# Redesigning a Minibinder Against a GNAT Family N-Acetyltransferase

Target, a GNAT family N-acetyltransferase from Alphaproteobacteria (possibly one domain of it): MALAIRIVRETPDQPDVRAELKVFDDWYHATYPAESIHTLALTELMAPNVTFFAARDRDGQLLGFGALVECGDYAEIKRMYVSQAARGMKVSRRILERLEAHAISRGFKVIRLETGPLQPEALGLYRTHGYQSIPHYGDYDPNDPNSLCFEKRLGDQ

Starting binder, a 72-residue minibinder: NEYDIEELREHRALIKGLAEEESPRLRAFIALLDEDEPEEARAVLEEIKREEPELYEKIMSAVAEASDDDDV

Predicted complex (target, then binder):
Amino acid sequence: MALAIRIVRETPDQPDVRAELKVFDDWYHATYPAESIHTLALTELMAPNVTFFAARDRDGQLLGFGALVECGDYAEIKRMYVSQAARGMKVSRRILERLEAHAISRGFKVIRLETGPLQPEALGLYRTHGYQSIPHYGDYDPNDPNSLCFEKRLGDQ
Amino acid sequence: NEYDIEELREHRALIKGLAEEESPRLRAFIALLDEDEPEEARAVLEEIKREEPELYEKIMSAVAEASDDDDV
Repeated sequence: MALAIRIVRETPDQPDVRAELKVFDDWYHATYPAESIHTLALTELMAPNVTFFAARDRDGQLLGFGALVECGDYAEIKRMYVSQAARGMKVSRRILERLEAHAISRGFKVIRLETGPLQPEALGLYRTHGYQSIPHYGDYDPNDPNSLCFEKRLGDQ
Repeated sequence: NEYDIEELREHRALIKGLAEEESPRLRAFIALLDEDEPEEARAVLEEIKREEPELYEKIMSAVAEASDDDDV
């Protein structure tokens, strides 16, 4: 079963990925005010400091995706998504582990992410994988109640 | 030079057993071997060598011993 799902580095500029990015965007805009939304556009996902991974079954069906952004002193997870059809298949855990492995392979010791309080499955995933709440970083607004920031250290320091 | 990544992949179950403690780098290494990503797996193993040299030696010793075990 685990070998039937592959997490592979891909370009995000594909019809199936673009369709699911729209699903992601529609959900976010229906759920949060515009000022709380910090999603990367397709062109930003294609930037040199961004690595995009897709989860696919053996038939090539897109099950989910996630991106790692290299931000100098830390790496950041963006665009974590699992399709409704893939629910219960532990795809989000597989994607998270692949992003962490990539960050480690690039020499990062810290991974960060920002997410909202209305995503309890994502919050549960991060908390059970050693992510801890932190003060807001980068351009995230510390006064935004829809912005929750997390960090995981990837090794001793 | 010191290792063949494919040989390490063949012993991934043995290497995974060395993760008695939480080691994000060891977990990453095993995950990359599972995904057949030898270049990234090599990069992580070099991080292990640099940041966790005792773990690195444990991996190398275990694999070397397993390879020599059936000498007849």

Enzymes of this family transfer an acetyl group from acetyl-CoA to their substrates. All structures and outcomes below were computed; no binding was measured.

The modelled site centered on a target helix carrying Arg94, Glu97, Arg98, Ala101, His102, Ile104 and Ser105. Strand residues Arg6, Ile7 and Arg9 lay on one side, and loop residues Gly107, Lys109 and Leu154 on the other. The binder met this surface with its second and third helices and the loop between them. On helix 2, Ala28 and Leu32 packed on target Ala101, Arg27 paired with Glu97, and Glu35 paired with Arg6 and Arg94. In the loop, Glu37 formed a salt bridge with Arg98. On helix 3, Glu40 also paired with Arg98 and hydrogen-bonded to His102 and Ser105, Ala43 and Val44 packed nearby, and Glu51 paired with Lys109.

Each variant below carried one replacement and was compared with the template, the best design up to that point.

## 1. p.Arg25Glu

This helix 2 replacement was predicted to diminish binding, so the starting design remained the template. Arg25 had made only slight contact with the target, near Ile104, Lys109, Leu154, Gly155 and Asp156. With glutamate, the model settled on no reliable placement. Charge alone does not explain this, since an acid might have been expected to suit target Lys109.

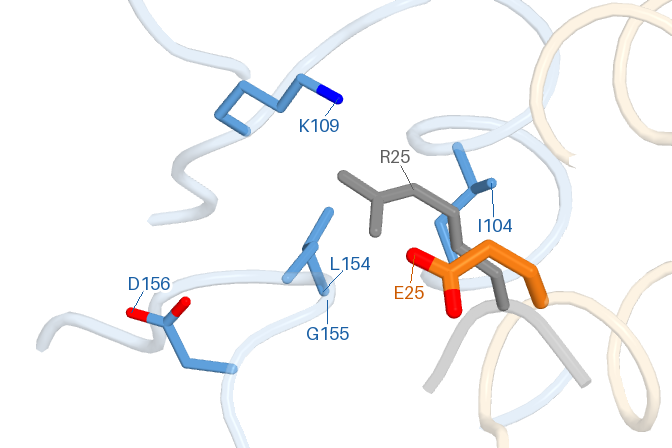
Close-up of p.Arg25Glu, with the old side chain in gray, the new one in orange, and target residues including Ile104, Lys109 and Asp156 in blue. Throughout, dashed lines are the polar contacts of just the one model drawn; only those that persist from model to model count as bonds in the text.

## 2. p.Glu47Gln

On helix 3, this replacement was predicted to boost binding, and the variant became the template. Glu47 had only grazed target Ile104 and Gly107, whereas the Gln47 side chain hydrogen-bonded to the backbone of Ile104. A neutral, polar amide probably suited this spot better than a charged acid. The gain came despite losses elsewhere: binder Ala43 no longer packed firmly on Ser105, and Glu51 no longer paired with Lys109.

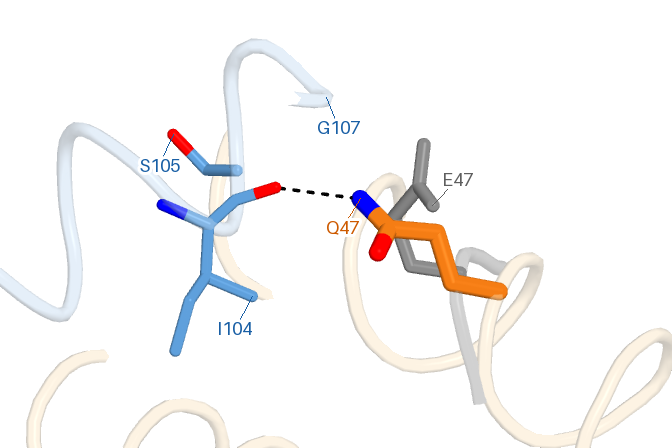
Close-up of p.Glu47Gln with target residues Ile104, Ser105 and Gly107.

## 3. p.Ala43Ile

The complex was predicted to be stabilized by this helix 3 replacement, which was carried forward into the template. Ala43 had made only a marginal contact with target Ser105; Ile43 packed against it properly. The likely reason is size, as the longer hydrophobic side chain could cover more of the surface.

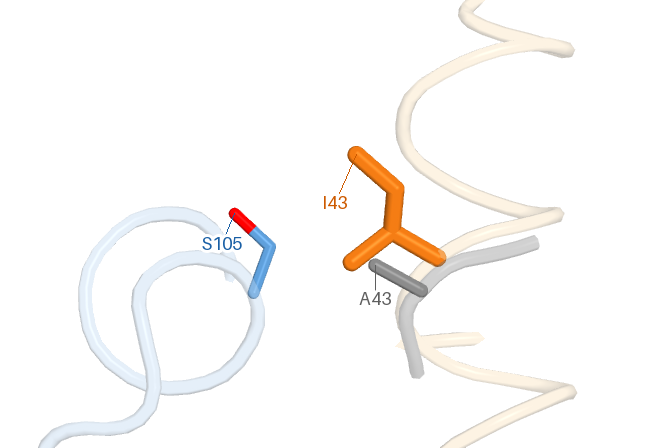
Close-up of p.Ala43Ile with target residue Ser105.

## 4. p.Leu32Gln

Here binding was predicted to be strongly diminished, and the template did not change. Leu32, on helix 2, had packed on target Ala101. The glutamine variant gave no dependable pose, so its contacts cannot be read. A polar amide was probably a poor partner for the small, nonpolar alanine.

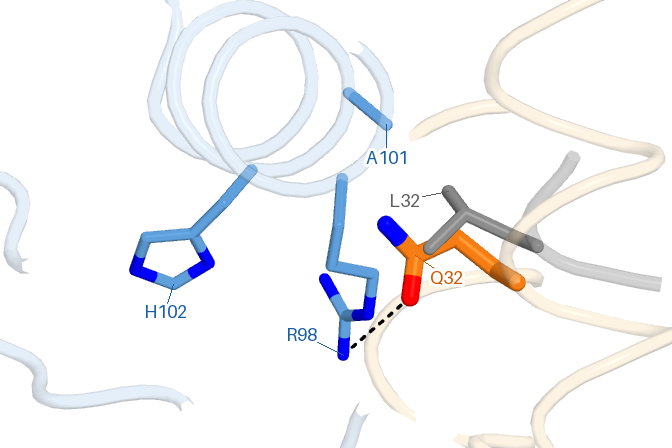
Close-up of p.Leu32Gln with target residues Arg98, Ala101 and His102.

## 5. p.Glu35Tyr

This replacement, near the end of helix 2, was predicted to leave binding about the same, and the template was kept. Glu35 had formed a salt bridge with target Arg94, packed on Ile7 and hydrogen-bonded to that residue's backbone. Tyr35 still packed on Ile7, added Arg98, and hydrogen-bonded to Glu97, while binder Ala31 now packed on Glu97 too. The new aromatic and polar contacts may have made up for the lost charge pairing.

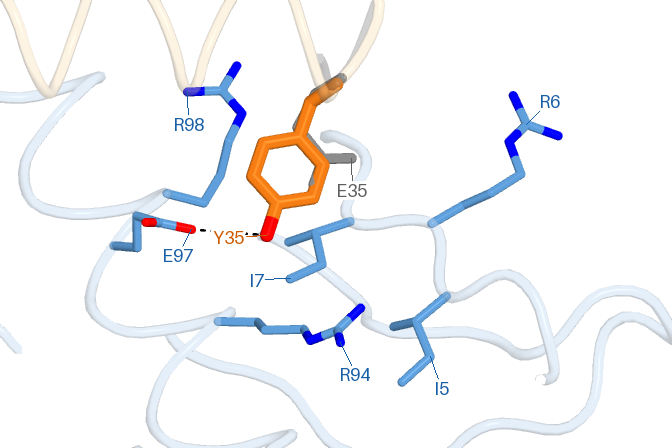
Close-up of p.Glu35Tyr with target residues including Ile7, Arg94, Glu97 and Arg98.

## 6. p.Glu40Arg

Reversing the charge at this helix 3 position was predicted to destabilize the complex severely, and the variant was not adopted. Glu40 had paired with target Arg98, hydrogen-bonded to His102 and Ser105, and packed on Ser105. No trustworthy pose emerged with arginine. Placing a positive charge where an acid had faced a target arginine would be expected to cause repulsion.

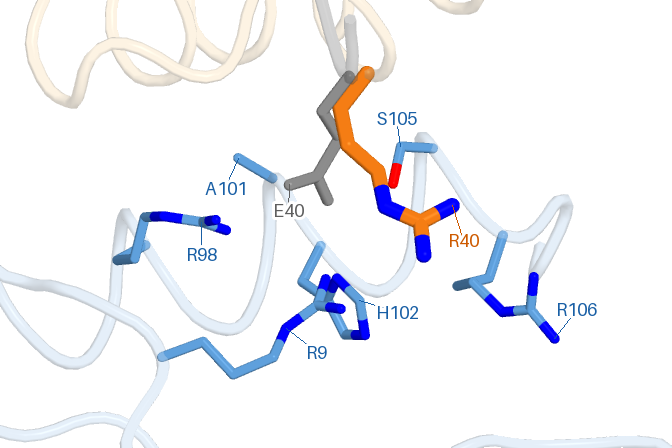
Close-up of p.Glu40Arg with target residues including Arg9, Arg98, His102 and Ser105.

## 7. p.Glu51Asn

Almost no change in binding was predicted for this replacement farther along helix 3, so the template stayed in place. Glu51 had held no steady contact in the current template, and Asn51 made only a glancing one with target Asp156. With so little contact before or after, a neutral result is unsurprising.

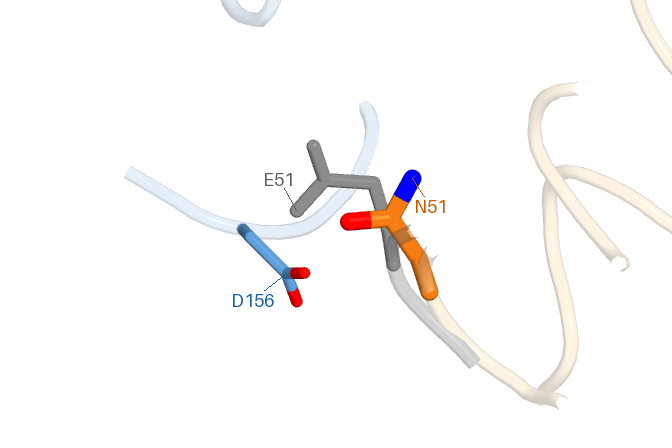
Close-up of p.Glu51Asn with target residue Asp156.

## 8. p.Ala31Val

This helix 2 replacement was predicted to boost binding, and the variant became the new template. Ala31 had no lasting contact with the target, while Val31 packed on Glu97 and Ala101. The extra hydrophobic bulk probably let the side chain reach a surface that alanine was too short to touch.

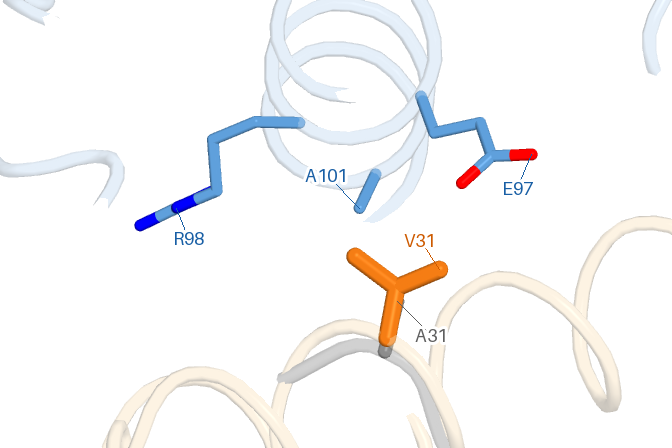
Close-up of p.Ala31Val with target residues Glu97, Arg98 and Ala101.

## 9. p.Asp71Ser

Binding was predicted to be essentially unchanged by this replacement in the binder's C-terminal tail, and the template was retained. Neither Asp71 nor Ser71 held a steady contact with the target. Binder Glu40 stopped packing on His102, but without a visible effect on the outcome. The position probably lies too far from the interface to matter.

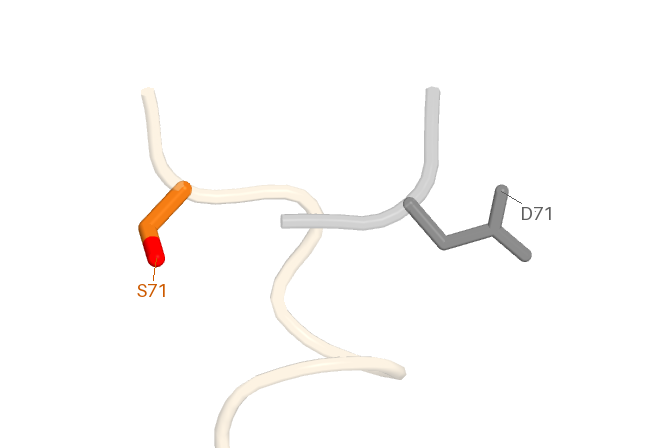
Close-up of p.Asp71Ser, with the old binder laid onto the new pose and no target residue near enough to be drawn.

## 10. p.Ala28Leu

Enlarging this helix 2 residue was predicted to diminish binding greatly, and the template was left as it was. Ala28 had packed on target Ala101 and Ile104. The leucine variant yielded no pose worth interpreting. Although leucine is also hydrophobic, it was probably too large for the space that alanine occupied.

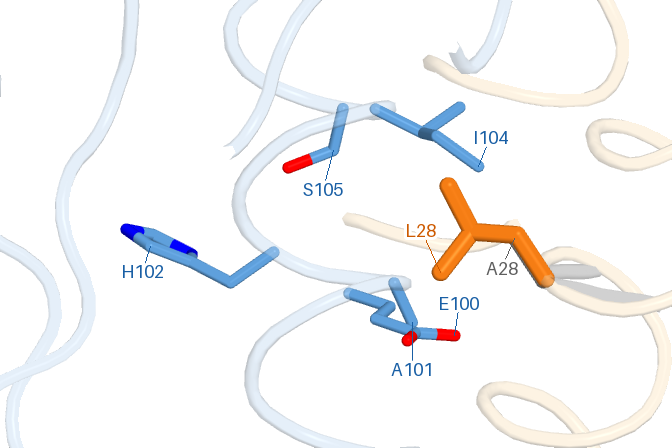
Close-up of p.Ala28Leu, with the variant laid onto the earlier design's pose, near target residues including Ala101, Ile104 and Ser105.

## 11. p.Glu40Tyr

A large loss of binding was predicted for this second replacement at position 40, and it was not carried forward. Glu40 now paired with both Arg9 and Arg98 of the target, besides hydrogen-bonding to and packing on His102 and Ser105. Tyr40 kept the packing but lost the salt bridges and hydrogen bonds. As with arginine, the missing negative charge is the likeliest cause.

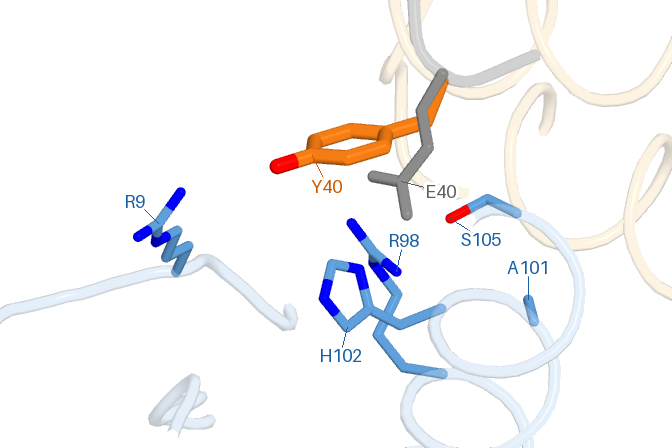
Close-up of p.Glu40Tyr with target residues including Arg9, Arg98, His102 and Ser105.

## 12. p.Ala28Lys

This variant was predicted to destabilize the complex strongly, and the template stood. Ala28 had packed on target Ala101 and Ile104; with lysine, the model again failed to commit to a pose. Lysine and leucine differ in charge but are both much longer than alanine, which again points to limited room.

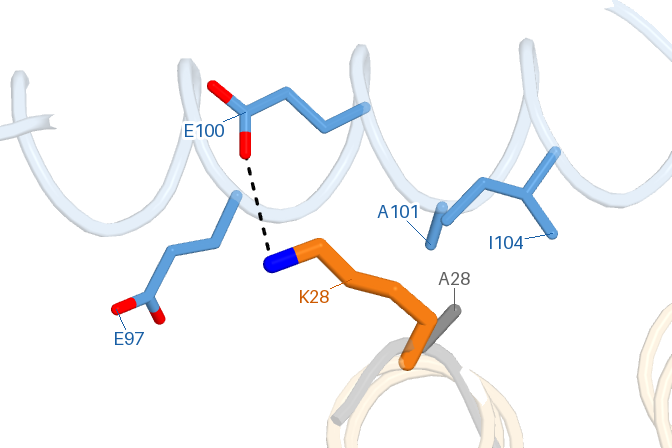
Close-up of p.Ala28Lys with target residues Glu97, Glu100, Ala101 and Ile104.

## 13. p.Leu32Asn

Binding was predicted to fall sharply, so the template was unchanged. Where Leu32 had packed on target Ala101, Asn32 only brushed Ala101 and Arg98. Binder Glu40 also lost its salt bridge with Arg98 and its contacts with His102. The shorter, polar side chain probably could not replace leucine's hydrophobic packing.

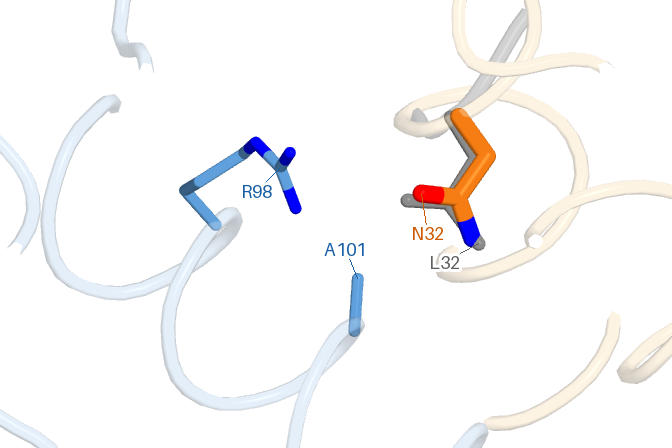
Close-up of p.Leu32Asn with target residues Arg98 and Ala101.

## 14. p.Arg25Tyr

Tyrosine at this position was predicted to bind about as well as arginine, and the template was kept. Arg25 had sat close to target Lys109, positive beside positive. Tyr25 instead packed on Ile104 and hydrogen-bonded to Lys109, and binder Glu51 regained its salt bridge with Lys109. Against that, Gln47 lost its hydrogen bond to the Ser105 backbone, and Arg27 came near Lys152, another like charge. These gains and losses may have cancelled.

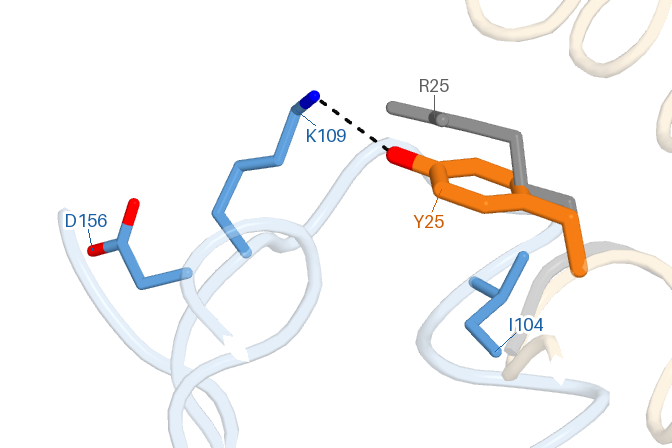
Close-up of p.Arg25Tyr with target residues Ile104, Lys109 and Asp156.

## 15. p.Gln47Asn

Shortening this side chain was predicted to make little difference to binding, and the variant was not adopted. Gln47 had hydrogen-bonded to the backbone of target Ile104 and Ser105; Asn47 kept only the bond to Ile104. Both carry the same neutral amide, which may be why the outcome held.

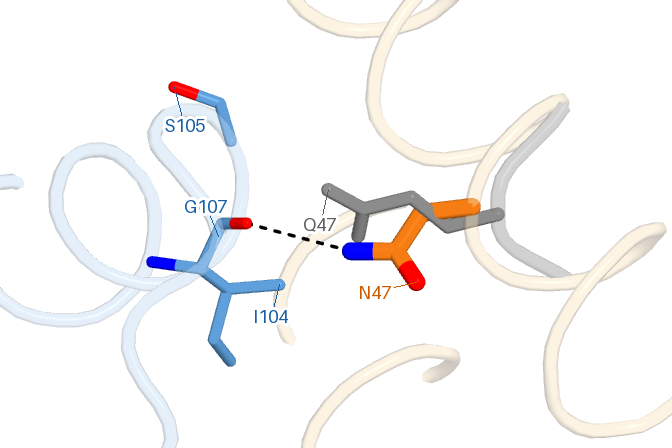
Close-up of p.Gln47Asn with target residues Ile104, Ser105 and Gly107.

## 16. p.Leu32Tyr

This replacement was predicted to diminish binding severely, and the template remained. Tyr32 actually made more contacts than Leu32: it packed on target Ala101 and Ser105 and hydrogen-bonded to Arg98, Ser105 and the backbone of Ala101 and His102. Meanwhile, binder Glu40 lost its salt bridge with Arg98, and Glu35 lost its contacts with Ile7. The bulkier ring may have disturbed these neighbors.

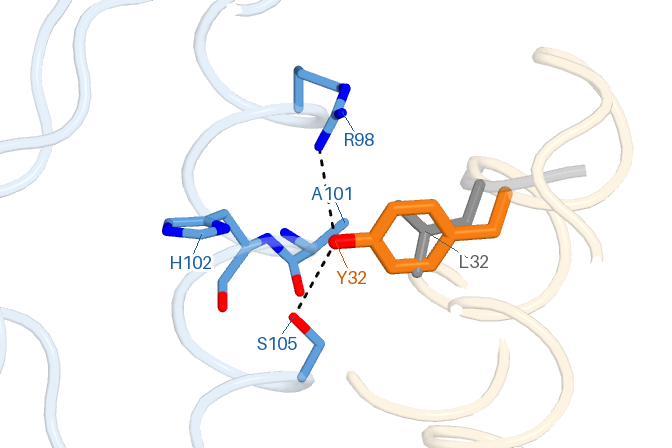
Close-up of p.Leu32Tyr with target residues Arg98, Ala101, His102 and Ser105.

## 17. p.Pro24Trp

Predicted binding hardly moved with this replacement at the start of helix 2, and the template was not altered. Pro24 had packed on target Leu154, and Trp24 extended that packing to Ile104 and Gly155. The contacts do not show why the larger surface brought no benefit.

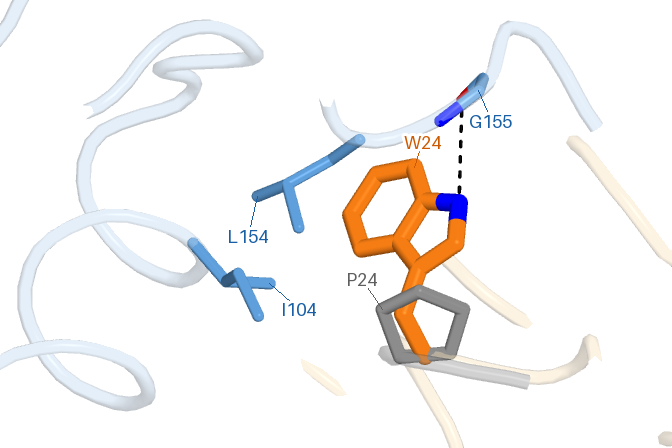
Close-up of p.Pro24Trp with target residues Ile104, Leu154 and Gly155.

## 18. p.Glu37Trp

In the loop between the helices, this replacement was predicted to diminish binding, and the template was retained. Glu37 had formed a salt bridge with target Arg98. Trp37 packed on Arg9 and Arg98, but packing probably did not repay the loss of an acid beside these basic residues.

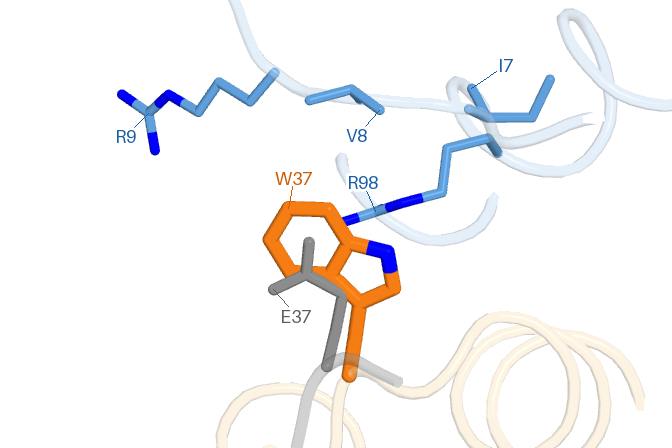
Close-up of p.Glu37Trp with target residues Ile7, Val8, Arg9 and Arg98.

## 19. p.Pro24Glu

Here too, binding was predicted to stay about level, and the replacement was not carried forward. Glu24 kept the packing on target Leu154 and added a salt bridge with Lys152, but it also sat close to Glu100. Attraction to one residue may have been offset by repulsion from the other.

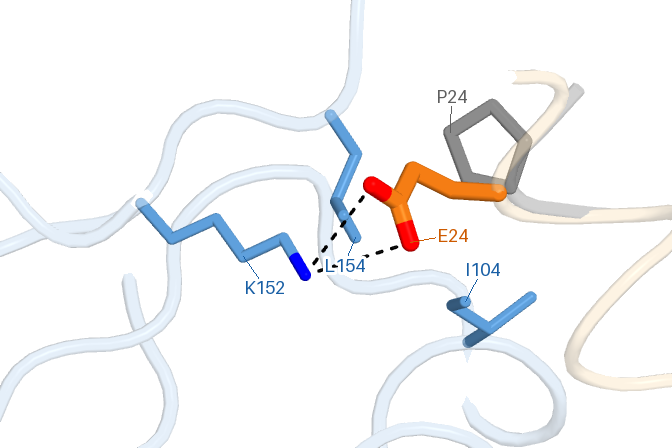
Close-up of p.Pro24Glu with target residues Ile104, Lys152 and Leu154.

## The final design

The last template, p.Ala31Val + p.Ala43Ile + p.Glu47Gln, was the best design overall and was predicted to bind far better than the starting one.

Final binder: NEYDIEELREHRALIKGLAEEESPRLRAFIVLLDEDEPEEARIVLEQIKREEPELYEKIMSAVAEASDDDDV

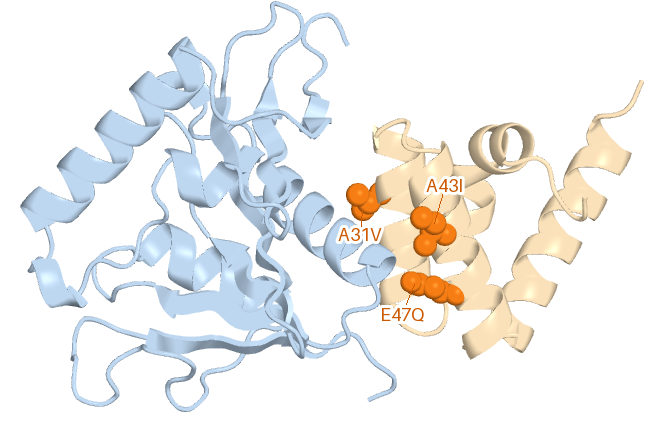
The whole final complex, with the target in pale blue, the binder in pale orange, and the side chains that differ from the start as orange spheres.

## What this target wants from a binder

The predictions favored an acid at position 40, facing target Arg9 and Arg98, where both arginine and tyrosine were very costly. Glutamate was also preferred to tryptophan at 37, beside Arg98. At 35, glutamate and tyrosine were predicted to serve equally well.

Against the target helix around Ala101, fit mattered most. Position 28 favored small alanine over leucine or lysine. Position 32 favored leucine; glutamine, asparagine and tyrosine all fared far worse, even though tyrosine gained contacts. Moderate hydrophobic bulk helped at 31 and 43, where valine and isoleucine each improved on alanine.

At 47, a neutral amide reaching the backbone near Ile104 was preferred to glutamate, and its length mattered little. At 25, arginine and tyrosine were equivalent and glutamate was worse, for reasons the contacts leave open. Positions 24, 51 and 71 tolerated what was tried.

The pattern to avoid was giving up the acids that face the arginines, or crowding the surface around Ala101, in exchange for a longer list of contacts.